The starting design was a 73-residue minibinder of three helices and a short tail, set against a cupin domain-containing protein from Bacteroidota. Every structure and every judgment of binding that follows was computed, and none was measured.

Target sequence: MSQHFYYFSELPKLAGPNQLFDVRFISTANITVAFNTLKAGAAVPRHEHLHETIDYVEEGQLEVEINGQTRLMLAGMVARIPSHVPHSARAITDCKVINIFYPVREDFSKM

Starting binder sequence: DEEERKKRKDRILKFVRDHPEEFREIAELVDKMDDPDLQEEFFKKALEKLFKKYGVDFTPEERKEVMEMLFPF

Predicted complex (target, then binder):
Amino acid sequence: MSQHFYYFSELPKLAGPNQLFDVRFISTANITVAFNTLKAGAAVPRHEHLHETIDYVEEGQLEVEINGQTRLMLAGMVARIPSHVPHSARAITDCKVINIFYPVREDFSKM
Amino acid sequence: DEEERKKRKDRILKFVRDHPEEFREIAELVDKMDDPDLQEEFFKKALEKLFKKYGVDFTPEERKEVMEMLFPF
């Protein structure tokens, strides 16, 4: 693969069953960046995973719990979630969030 | 150990892809709940019911992977 530059519309969409999440993503060998649009009310149950994550809230109000601490994240806020740290989220409004995952989310490309 | 992990992921991905409507229903019900403890309890029970219906048995780790696919965050 020799392509280095992309328009956003060229990025693959995640083909998952949950219609409250509209996700486009791109991966390198080591990381996945997801451009996640959440409809108001979209919820992520408390869970933990191997992937360490950076979440950047570009637009909207996103309630996030990390390791038992809850914060209302607004546009411009960043969350750092180390590997295996429990977390949950709920979109209070429509949100646009950039998620950065390490290691790569192979499940995204296989869906 | 790496190859086993990959095999488990492939089995889970296939199961989710094979039952899109049922997983969509589960996700919709979870999204209507506003209590994280109720969401977790419901999701666990809903998966157990679905696995029993189709005669499959997935490990606790495989069940966590389903969560990640339904709630990609």

The binder's first helix ran past the target's P17 and N18 loop and reached its K110. The second helix offered D37 and E40 as salt-bridge partners for target R46, while the third lay along the target's P45 to H49 stretch. In the tail, P72 rested against target L14, F21 and F108, and F73 sat among target L38, V44, D55, L62, A89 and V97. This served as the first working design, the one against which swaps were compared until another surpassed it.

The swap F73N was predicted to destabilize the complex. The model could no longer place the binder with confidence, so the asparagine's contacts are unknown. A small polar amide is probably a poor substitute for an aromatic ring in such largely nonpolar surroundings.

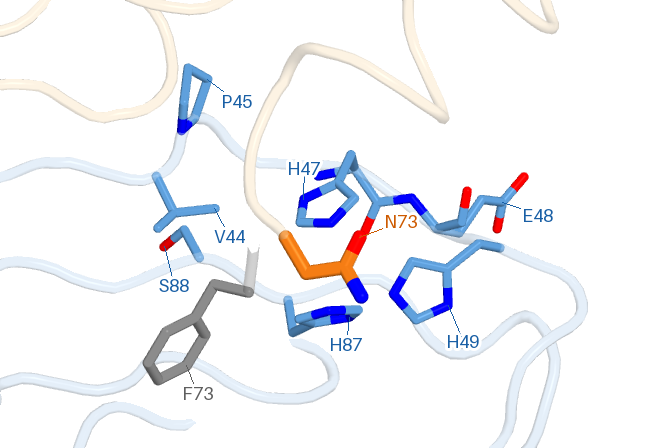
F73N, laid onto the earlier design's pose, near target V44, H47, H49 and H87, with the old side chain in gray, the new one in orange and target residues in blue. Each close-up shows one of several predicted models, with close polar atoms joined by dashes; the discussion ignores those that don't recur across predictions.

With R24K, in the first helix, predicted binding was stronger. The arginine had rested on target P17, whereas the lysine lay against target Q19. Elsewhere, binder P72 gained contact with target V23, but binder L70 lost a backbone hydrogen bond to target N18. These mixed changes offer no clear explanation for the gain. The working design now carried K24.

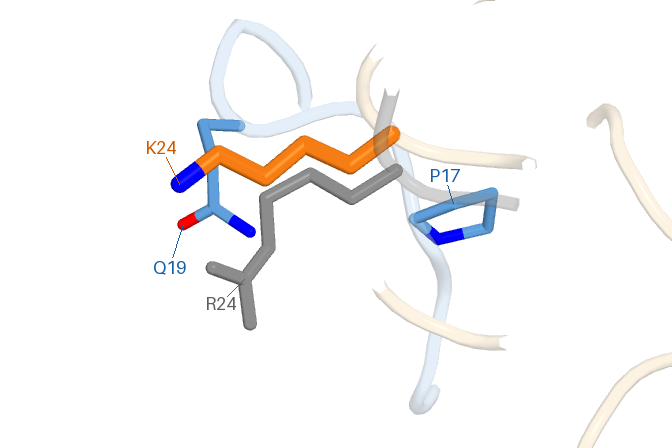
R24K beside target P17 and Q19.

F73Y was predicted to be deleterious. The tyrosine formed a hydrogen bond to target D55 and kept much of the nonpolar packing. However, it lost the phenylalanine's contacts with target F21, N36 and L38, along with backbone hydrogen bonds to target H47 and H49. Accommodating the hydroxyl may have shifted the whole residue, at a cost the new bond could not repay. F73 was retained.

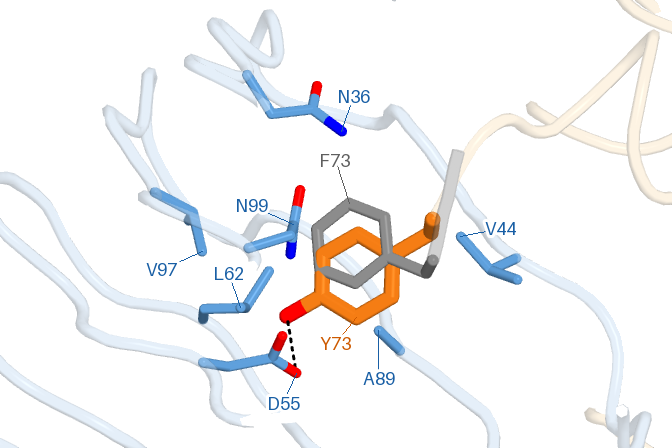
F73Y among target N36, V44, D55, L62, A89 and V97.

The pair P20F+V30I was predicted to stabilize the complex. Both positions lie in the first helix. The proline had made no lasting contact, but the phenylalanine covered target A15, G16 and P17, while isoleucine continued valine's packing on target P45. Added nonpolar contact and the removal of a proline from a helix are both plausible benefits, though neither swap was tested alone. Both entered the working design.

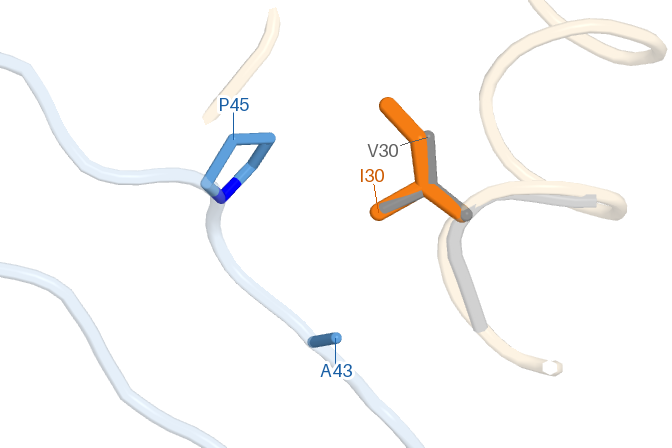
V30I beside target A43 and P45.

Predicted binding was much weaker with E40N+F73T. In the second helix, asparagine replaced the salt bridge to target R46 with a hydrogen bond to that residue's backbone. Threonine preserved the tail's backbone hydrogen bonds, but its packing shrank to target V44 alone. The design thus gave up a charge pair and most of the pocket filling at once, and it was discarded.

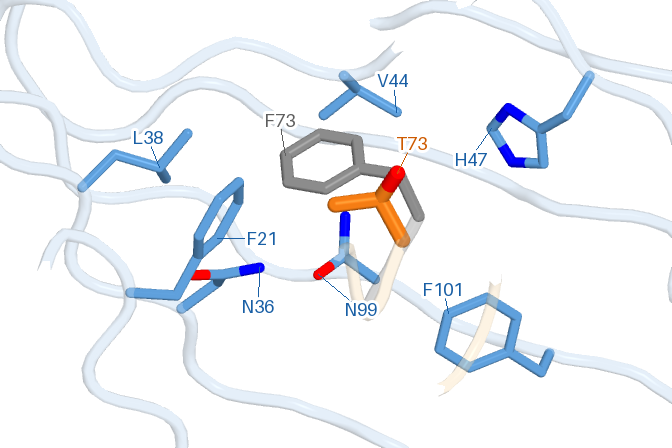
F73T with target F21, N36, L38, V44 and H47.

A27L was predicted to be beneficial. From the first helix, alanine had reached only target N18, whereas leucine lay against both N18 and P17. The larger side chain probably filled space beside this loop, outweighing the loss of a hydrogen bond between binder D31 and target N18. Binder R17 and F20 also gained contact with target M111. L27 joined the working design.

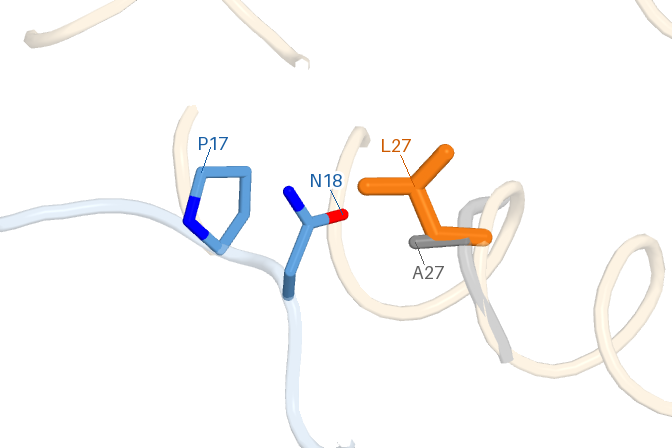
A27L against target P17 and N18.

One position along, E28F was predicted to be neutral. The glutamate had only grazed target Q19, and the phenylalanine found no consistent partner. A large nonpolar side chain seems to add little when it has no surface to cover. The working design kept E28.

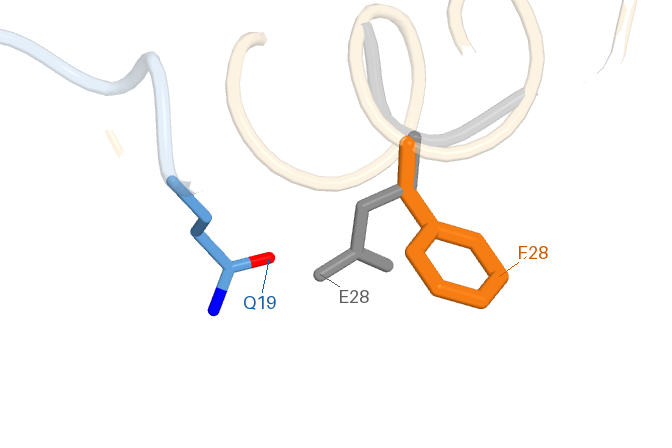
E28F near target Q19.

F73R was predicted to destabilize the complex severely. No reliable arrangement of the two proteins emerged. Although the pocket includes the acidic target D55, its lining is mainly nonpolar, and burying a charged guanidinium group there would probably be costly. Phenylalanine stayed.

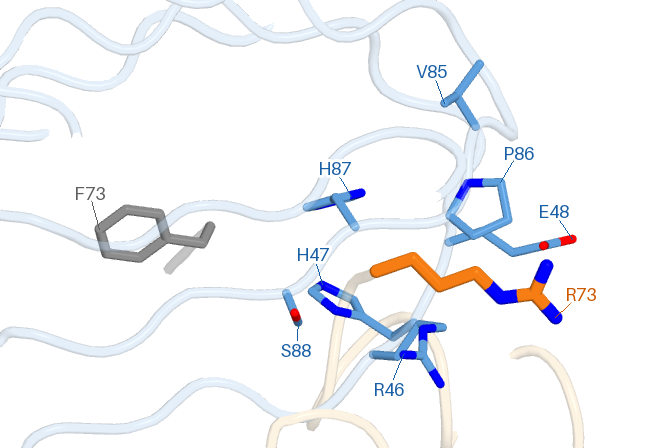
F73R, laid onto the earlier design's pose, near target R46, H47, E48, H87 and S88.

L13E+E40D was predicted to be strongly deleterious. In the first helix, leucine had packed against target K110 and M111, but glutamate kept only K110. Binder R17 and F20 also lost hold of M111, and binder D10 lost its salt bridge to K110. At position 40, aspartate preserved the charge yet scarcely reached target R46, presumably because it is one methylene shorter. Either swap could have caused the decline, and neither was kept.

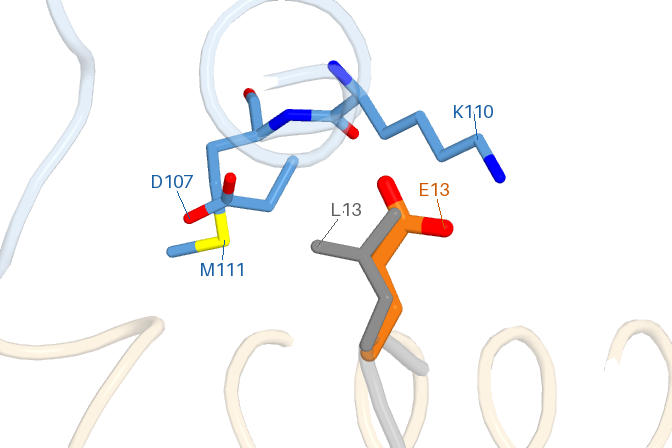
L13E near target D107, K110 and M111.

P36V+M69V gave stronger predicted binding. In the second helix, proline had only brushed the target, whereas valine packed against its R46 and S88. In the third helix, V69 kept methionine's contact with target D107 and added M111. Better packing at either site may have offset the loss of binder E68's polar contacts with target H51 and R105. The two valines were carried into the working design together.

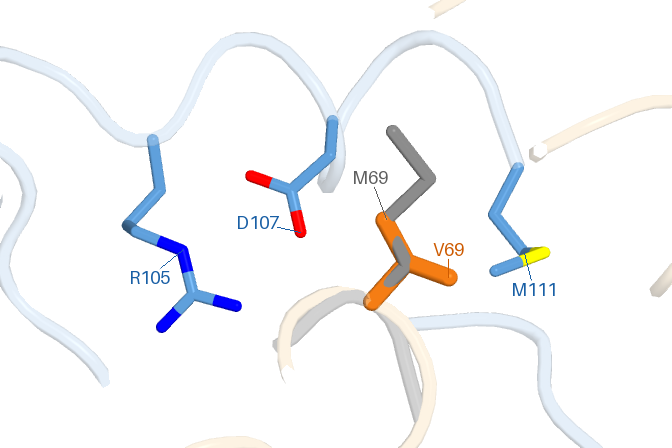
M69V near target R105, D107 and M111.

M33Y+F71L+F73L was predicted to destabilize the complex greatly. Position 33, in the loop after the first helix, went from a glancing contact with target R90 to no regular contact. Binder L71 still lay on target V44 and P45, trading N18 for H47. Binder L73 kept its backbone hydrogen bonds but packed only on target V44. Nonpolar character alone may therefore be insufficient to fill this pocket, although the other swaps could share the blame. All three were dropped.

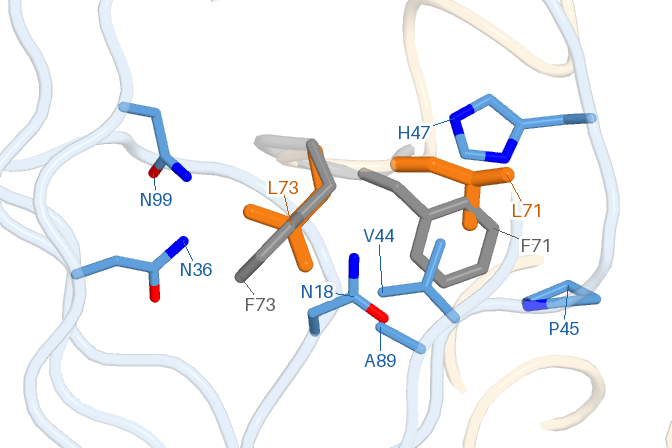
F73L and F71L with target N18, N36, V44, P45 and H47.

With V36Q+P72D, predicted binding was far weaker. Glutamine exchanged valine's packing on target R46 and S88 for a scatter of faint contacts. In the tail, aspartate gained a hydrogen bond to target N36 and contact with F108, but lost target F21. It also put a charge beside the target's nonpolar L14 and V23 and removed proline's backbone constraint, either of which may have been costly. The working design was unchanged.

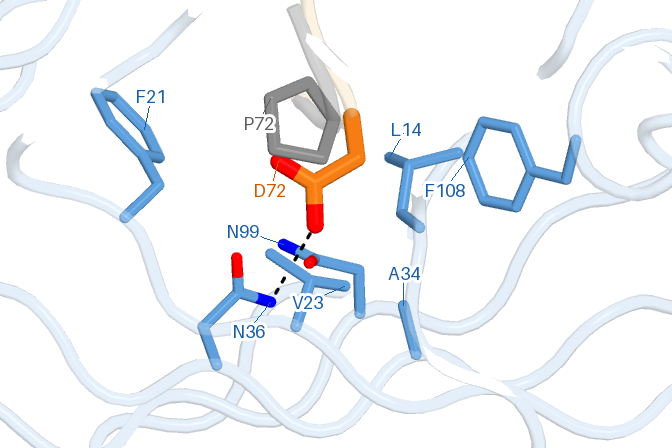
P72D among target L14, F21, V23, N36 and F108.

L13M+M67R+L70E was predicted to be highly deleterious. Binder L13 had packed on target D107, K110 and M111. In the third helix, M67 had lain on target P45 and H47, and L70 on target P17. The altered binder had no dependable pose, so its contacts cannot explain the result. Placing charges where nonpolar side chains had covered prolines is one plausible cause. The design was set aside.

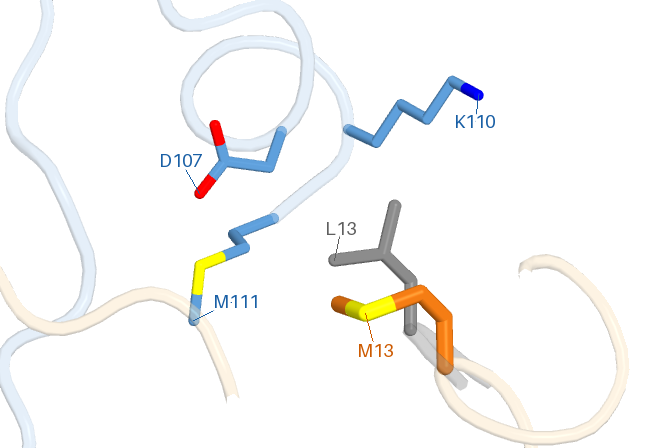
L13M near target D107, K110 and M111.

L27G+D37G also made predicted binding much weaker. Glycine at 27 lost target P17 and only skimmed N18, while glycine at 37 gave up the salt bridge to target R46. The first loss agrees with the earlier advantage of leucine over alanine, and glycine may also have loosened both helices. L27 and D37 remained.

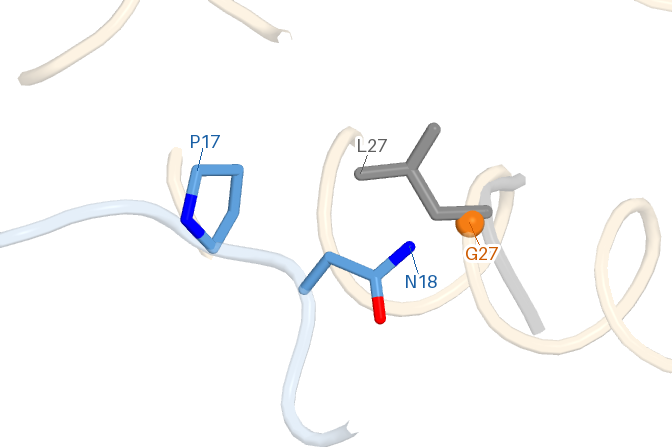
L27G beside target P17 and N18.

D34E left predicted binding essentially unchanged. In the loop between the first two helices, aspartate had rested against target R90, and the longer glutamate made only slight contact with it. Packing around target P45 was reshuffled, with gains and losses. The contact with R90 seems to have mattered little, and the working design kept D34.

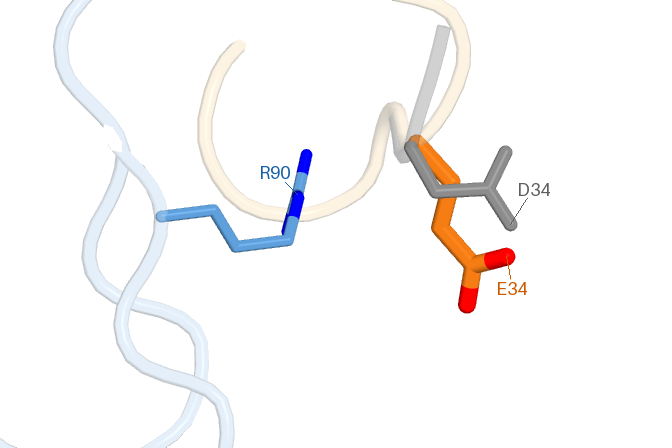
D34E beside target R90.

E40N+F73T, applied this time to the updated working design, was again predicted to be strongly deleterious. Asparagine packed against target R46 and bonded to its backbone, but could not form the salt bridge. Threonine retained only the backbone hydrogen bonds to target H47 and H49, with no steady packing in the pocket. The swaps adopted in the meantime did not rescue the pair, and it was rejected again.

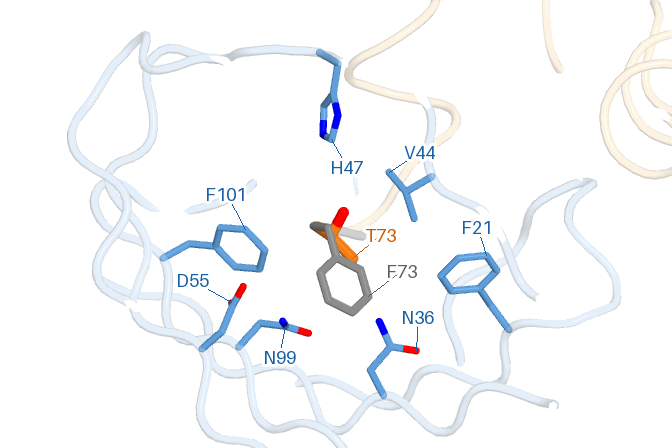
F73T with target F21, N36, V44, H47 and D55.

D31E+R63Y+E68K was predicted to stabilize the complex. In the first helix, E31 stayed on target L20 but lost aspartate's hydrogen bond to the backbone of target A43. In the third helix, Y63 lightly touched target R46, where arginine had lacked a stable partner. Binder K68 preserved the packing on target H49 and the backbone hydrogen bond to target R105, while removing a negative charge from beside target D107. Relief of that repulsion is an attractive explanation, but it was not isolated. All three swaps were adopted.

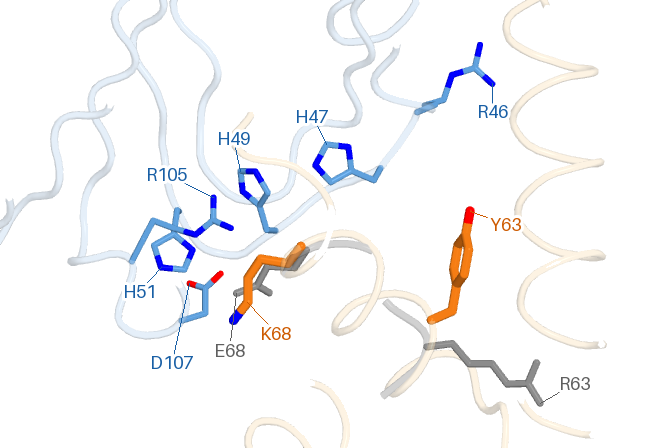
E68K and R63Y with target R46, H47, H49, H51, R105 and D107.

That design was the best overall, combining P20F+R24K+A27L+V30I+D31E+P36V+R63Y+E68K+M69V. Its interface was modelled with confidence, and its predicted binding was far stronger than that of the starting design.

Final binder sequence: DEEERKKRKDRILKFVRDHFEEFKEILELIEKMDDVDLQEEFFKKALEKLFKKYGVDFTPEEYKEVMKVLFPF

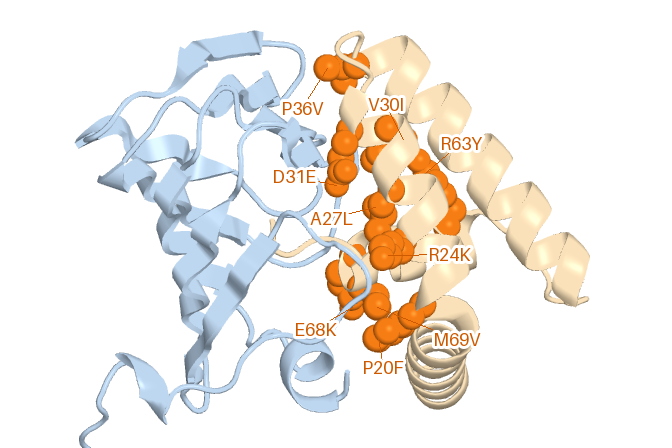
The final complex, with the target in pale blue, the binder in pale orange and the side chains that differ from the start as orange spheres.

Against this target, the predictions most clearly favor phenylalanine at binder position 73, filling the pocket lined by target F21, L38, V44, L62 and V97 while its backbone bonds to H47 and H49. They also favor covering the target's P17 and N18 loop with leucine at binder position 27, and prefer lysine to arginine at 24. Evidence from combined swaps supports nonpolar side chains at binder positions 20 and 70 against target P17, at 30, 67 and 71 against target P45, and at 13 and 69 against target M111. It likewise supports the binder's P72 beside target F21, and its V36, D37 and E40 around target R46, with the longer acid at 40. Lysine at binder position 68 may suit the neighboring target D107 better than glutamate does.

The predictions argue against smaller, polar or charged replacements for binder F73, and even against tyrosine. With less certainty, they disfavor charges at the nonpolar contacts, glycine at the helical contact positions and loss of the salt bridges to target R46. The swaps tried at the peripheral binder positions 28 and 34 offered no predicted advantage.